Q: How does a small helical binder hold a surface that mixes positive charges, exposed strand backbone and aromatic rings? The target is the bacterial protein HicA.

Target sequence: MVKSDKKIGRLKSKPKDFTWGELKTVLSLFDFLEIKTGKTSGSRVKFYNEKLKVVICMHKPHNPPYLKDYQIKQVLDTLENNGLT

Starting minibinder: GDGDGGEEDAEAFYRYITQFEPFLSRRAMRRLIRKVRSGKLSAKRVARLFDRAFDRSDPDTMPRDIARAAAELLALQ

A model of the two together, with the target as the first chain:
Amino acid sequence: MVKSDKKIGRLKSKPKDFTWGELKTVLSLFDFLEIKTGKTSGSRVKFYNEKLKVVICMHKPHNPPYLKDYQIKQVLDTLENNGLT
Amino acid sequence: GDGDGGEEDAEAFYRYITQFEPFLSRRAMRRLIRKVRSGKLSAKRVARLFDRAFDRSDPDTMPRDIARAAAELLALQ
Repeated sequence: MVKSDKKIGRLKSKPKDFTWGELKTVLSLFDFLEIKTGKTSGSRVKFYNEKLKVVICMHKPHNPPYLKDYQIKQVLDTLENNGLT
Repeated sequence: GDGDGGEEDAEAFYRYITQFEPFLSRRAMRRLIRKVRSGKLSAKRVARLFDRAFDRSDPDTMPRDIARAAAELLALQ
């Protein structure tokens, strides 16, 4: 069983306390790495998988640093639609 | 084979826009895809408008701002 399957299982449970840090770890396991937009500081973040040429556009939540429900679905749909889960 | 590059490009575009499905109704998403597939709406224009909506949004407004961008695209002729 791949380690990423366990982390995806927790994300699929739609937890209210999945942190931005945990998300970055999960995405890095699927080779999505953070890139800066360069326009303004703040919450805007893009994750890019160079092999697949896929970008995920997200805002970093602040206080609390937990993913919103829509962000969880966005990530799960992106991974599934690109054959990663 | 012929068309492989074209099918891959279209597939890549559809993978890009499906990340926004949580922000749209199923009907709106299907209409957008249908308009792009039929050539009535350019894939590049859709991507540009969604990216601009993302750039101007924040964590609280992003779903609304993306949905508004989709509505504007669907209102075009």

A: It has to match charges and hydrogen-bonding groups while fitting the surface's shape. All structures and binding changes here are computed, not measured in a lab. Each design is made from, and compared with, the best so far, called the reference.

Q: What do F23H and M62T do to target engagement?

A: Engagement is predicted to be much weaker. Binder F23 and M62 both lie against target Y70, and M62 also meets target H59. The variant has no reliable placement. Losing nonpolar cover may explain this, though neither substitution is isolated.

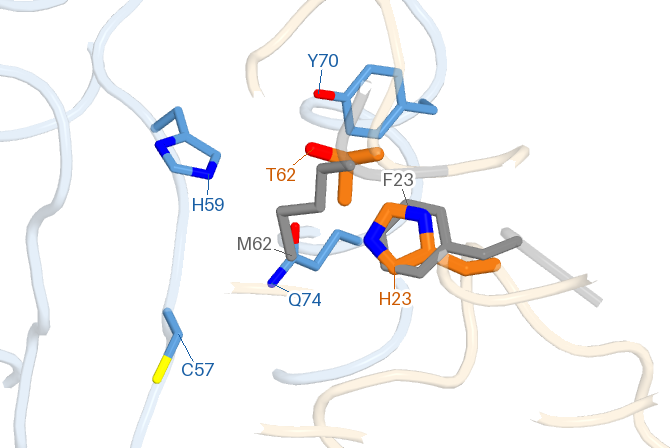
F23H and M62T near target H59 and Y70, with old side chains gray, new ones orange and target residues blue. Only one of the repeated predictions is pictured each time, with dashes for its possible hydrogen bonds; the description keeps to bonds found in a majority of the models.

Q: Is F54L with D60L an improvement or a regression?

A: A large predicted regression. Binder F54 nestles among target R44, K46, C57, M58 and H59, while binder D60 pairs with target K68. The variant cannot be placed with confidence; losing the ring, the charge or both could be responsible.

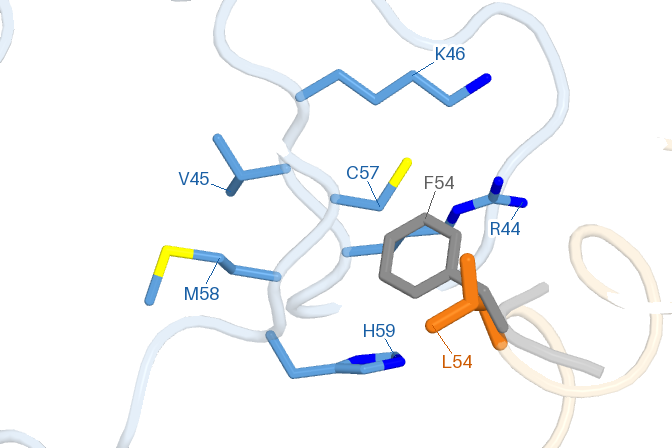
F54L beside target R44, K46 and H59.

Q: Does F54N alone hurt binding?

A: Yes, severely in the prediction, with no trustworthy bound arrangement. Small, polar asparagine probably cannot replace the ring's broad contact with the target strands.

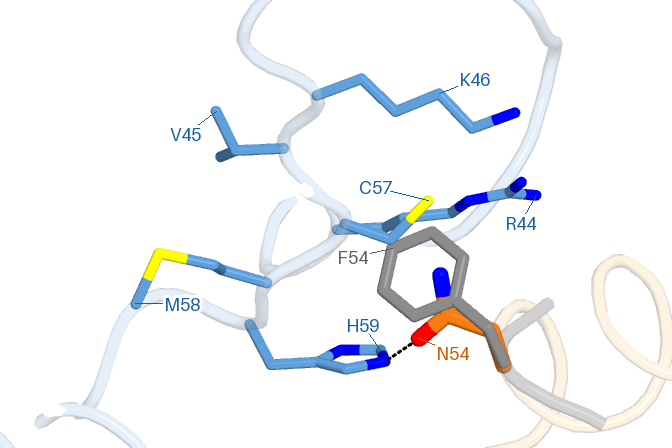
F54N beside target R44, C57 and H59.

Q: Do F54Q and D55P leave the target bound more firmly?

A: No, far less firmly as modelled, and the binding geometry is uncertain. The ring goes, as does the binder acid that pairs with target K39 and R44. Proline may also distort helix 3.

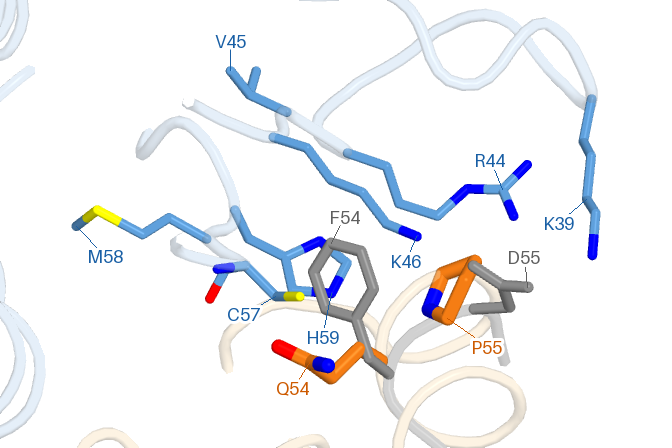
F54Q and D55P overlaid on the reference pose, near target K39, R44 and H59.

Q: How is binding affected by F54W with P59E?

A: Positively, by prediction, and this becomes the reference. Binder W54 keeps the old ring's contacts, adds target T37 and V45, and hydrogen-bonds to the target M58 backbone. In the binder's loop, E59 trades target H59 for P61. Binder T18 and F23 gain contacts, while D55 loses its salt bridge to target K39. The larger ring and its NH plausibly help, but the substitutions are not separated.

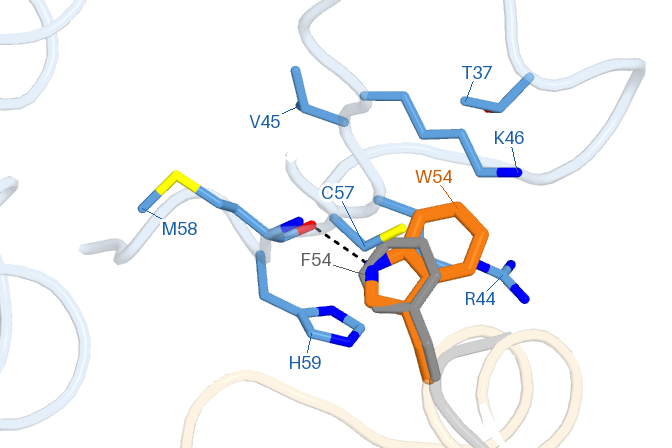
F54W among target T37, V45 and M58.

Q: Should I worry about P22Y with S57Y?

A: Yes, binding is predicted to worsen greatly. Binder P22 rests against target K73 and Q74, and binder S57 hydrogen-bonds to target H59. Tyrosines may crowd these spots, though there is no dependable complex to inspect.

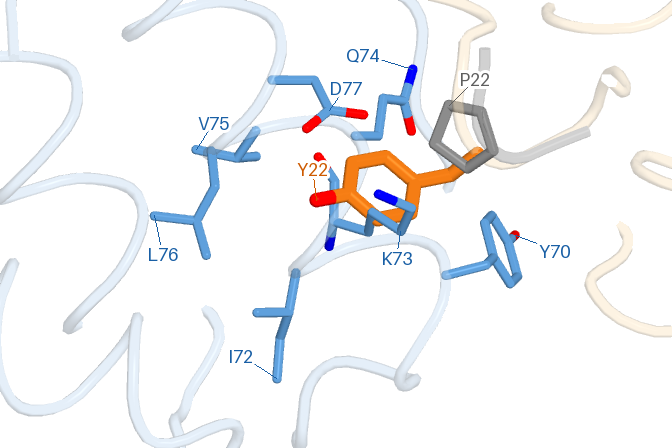
P22Y overlaid on the reference pose, near target K73, Q74 and D77.

Q: What consequence do G3D and E21R have for engagement?

A: Stronger engagement is expected, and both carry forward. In helix 1, binder E21 sits near the like-charged target D77, whereas R21 lies against it, probably relieving repulsion. Binder position 3 has no lasting contact either way, but its contribution is not excluded. Binder Q19 gains contact with target I56, and binder M62 loses target Y70.

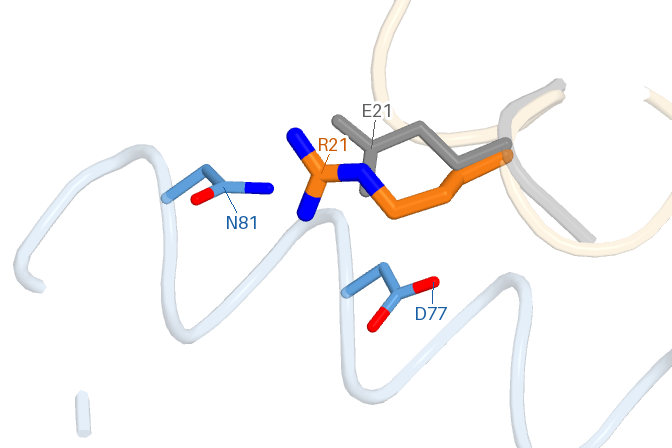
E21R near target D77 and N81.

Q: Is M62Y a step forward or back?

A: Forward in predicted binding, giving a new reference. In helix 4, binder Y62 keeps methionine's contacts with target C57 and H59, reaches target Y70 and hydrogen-bonds to the C57 backbone, although binder Q19 loses target I56. A ring tipped with a hydroxyl seems to suit this strand edge.

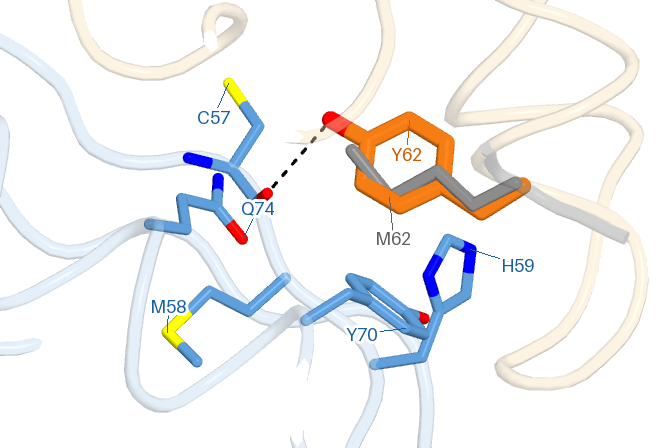
M62Y beside target C57, H59 and Y70.

Q: Do W54Q and D58H hurt binding?

A: Yes, predicted binding falls sharply, with no convincing placement. Binder D58 only grazes target H59 and Y70, so losing the extensively engaged tryptophan is the likelier cause.

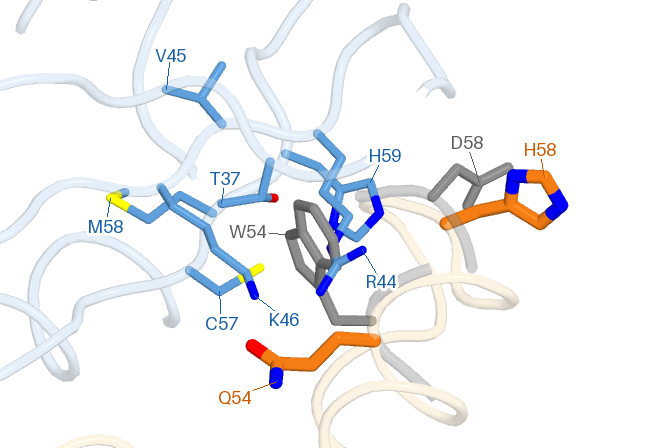
W54Q and D58H with target R44, M58 and H59.

Q: Is the target held more firmly with F23V and D60E?

A: No, less firmly in the prediction. Binder V23 keeps target Y70 but loses Q74, and binder Y62 no longer lies against target C57. Binder E60 preserves the salt bridge to target K68, which suggests the shorter valine is the problem.

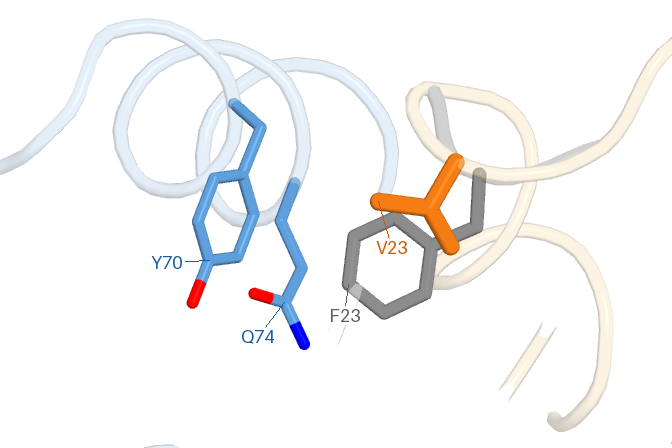
F23V near target Y70 and Q74.

Q: How does Y14F affect binding?

A: It doesn't really, as computed, and the reference stays. Binder Y14 only brushes target N81 and F14 makes no steady contact, so the hydroxyl appears dispensable.

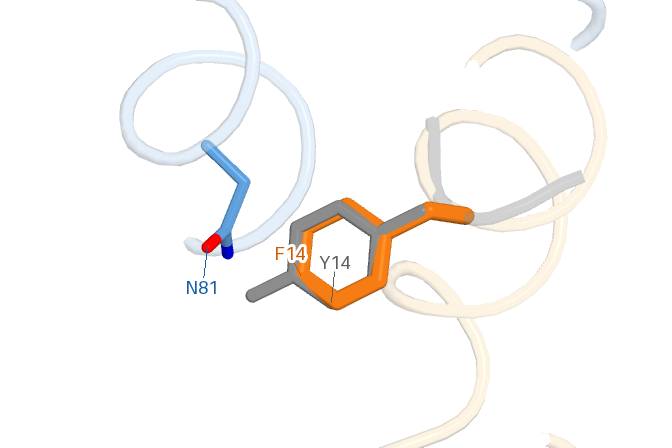
Y14F near target N81.

Q: Is R15T cause for concern?

A: No, it is predicted to leave binding about the same, and is not kept. Binder T15 retains arginine's contact with target V54 and loses target N82, apparently at little cost.

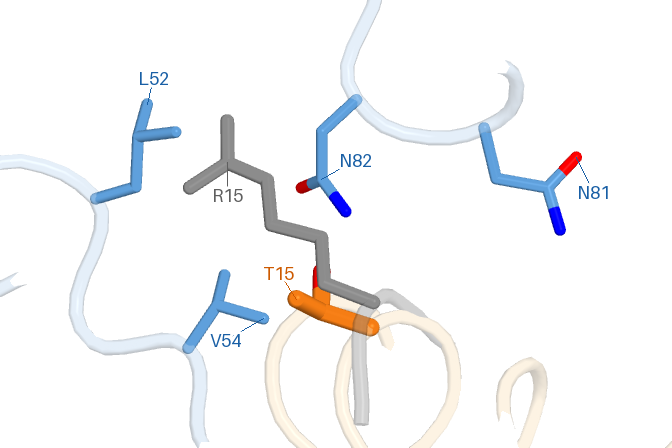
R15T near target V54 and N82.

Q: What should F23T with D60Q do to engagement?

A: It is expected to weaken. Binder T23 loses steady contact with target Y70 and Q74, and neutral Q60 gives up the salt bridge to target K68. Binder Y62 also loses its hydrogen bond to target C57. Either substitution could contribute.

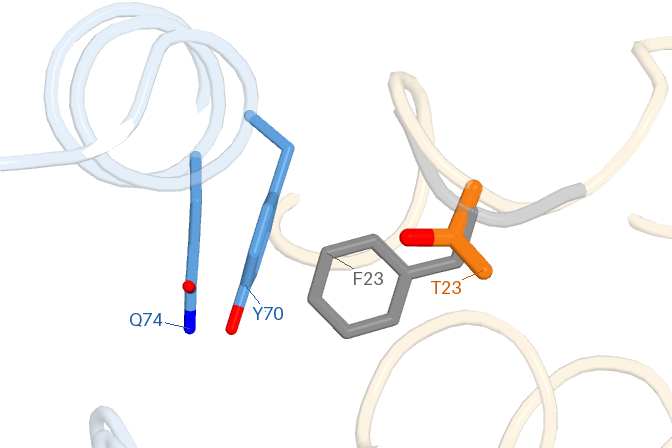
F23T near target Y70 and Q74.

Q: Is Y14F with P22L better or worse than the reference?

A: Far worse in predicted binding. Binder L22 keeps target K73 but loses Q74. Binder R21 gains a salt bridge to target D77, but binder D55 loses one to target R44, and Y62 loses its packing against target C57 and Y70. Since Y14F alone changes little, P22L is the likely cause, perhaps by shifting how helix 1 sits.

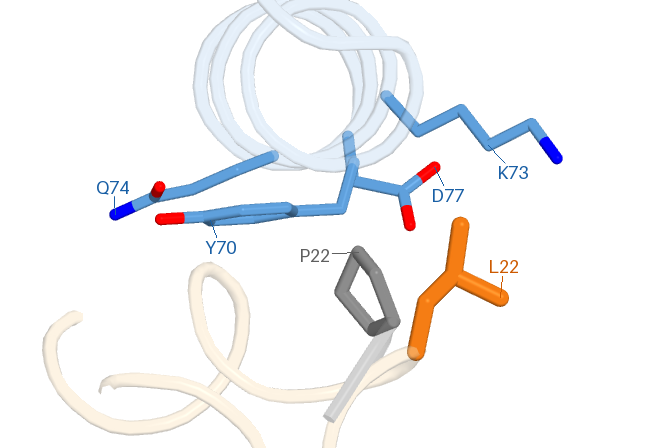
P22L near target K73, Q74 and D77.

Q: Does W54S hurt binding?

A: Yes, modelled binding declines. Binder S54 hydrogen-bonds to target R44 and keeps its backbone bond to target H59, but the ring's packing disappears, as does a hydrogen bond from binder S57 to H59. New bonds between binder D51 and target R44 apparently cannot compensate.

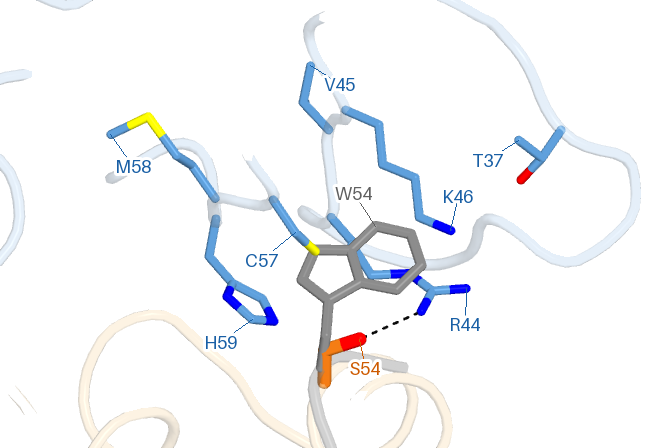
W54S among target R44, M58 and H59.

Q: Does D55E give a firmer hold?

A: No, the predicted hold is about as firm, so D55 stays. Binder E55 loses the salt bridges to target K39 and R44 but keeps the backbone bond to R44. Those bridges may matter little, or new contacts from binder P22 and S57 may offset them.

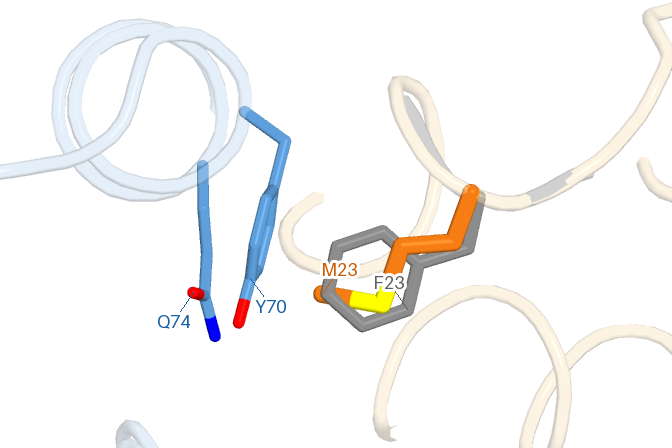
F23M near target Y70 and Q74.

Q: How is binding affected by F23M?

A: Hardly at all in the prediction, and the reference keeps F23. Binder M23 still reaches target Y70 and Q74, and binder P22 gains contact with Y70. A long nonpolar chain seems able to replace the ring.

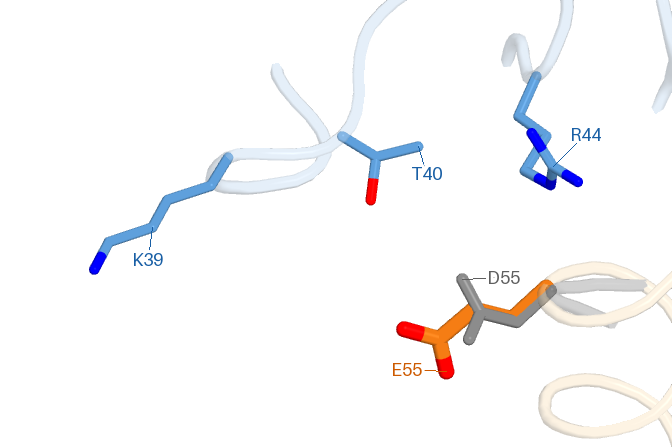
D55E near target K39 and R44.

Q: Should I worry about Y14L with D55N?

A: No, predicted binding is essentially unchanged, and the reference stands. Binder L14 loses a marginal contact with target N81. Binder N55 gives up the salt bridges but keeps its backbone bond to target R44, suggesting the charge is dispensable.

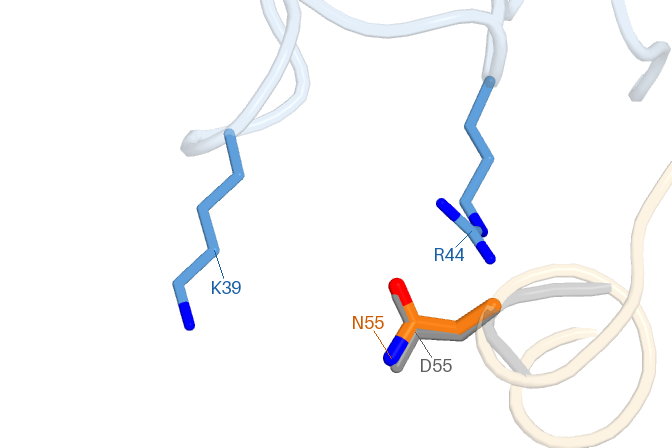
D55N near target K39 and R44.

Q: Which design is best overall?

A: The one carrying G3D, E21R, F54W, P59E and M62Y, with a confidently modelled interface and far better predicted binding than the start.

Final sequence: GDDDGGEEDAEAFYRYITQFRPFLSRRAMRRLIRKVRSGKLSAKRVARLFDRAWDRSDEDTYPRDIARAAAELLALQ

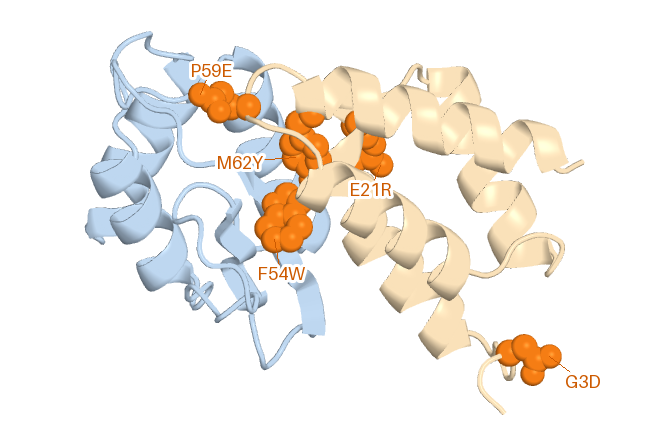
The final complex, with the target pale blue, the binder pale orange and side chains that differ from the start as orange spheres.

Q: What does this target want from a binder?

A: The predictions favor a large aromatic at binder position 54, spread across the target strands, and tyrosine at 62, bonding to the target C57 backbone beside H59 and Y70. Binder position 23 suits phenylalanine or methionine, long enough to reach both target Y70 and Q74. The favored design also places arginine rather than an acid near target D77, and keeps the hydrogen bonds of binder Q19 and S57 and an acid facing target K68, though their separate contributions are unresolved.

Binder positions 14, 15 and 55 tolerate some change. The predictions argue against small or polar side chains at 54 and, less directly, against short ones at 23 and bulky replacements for P22.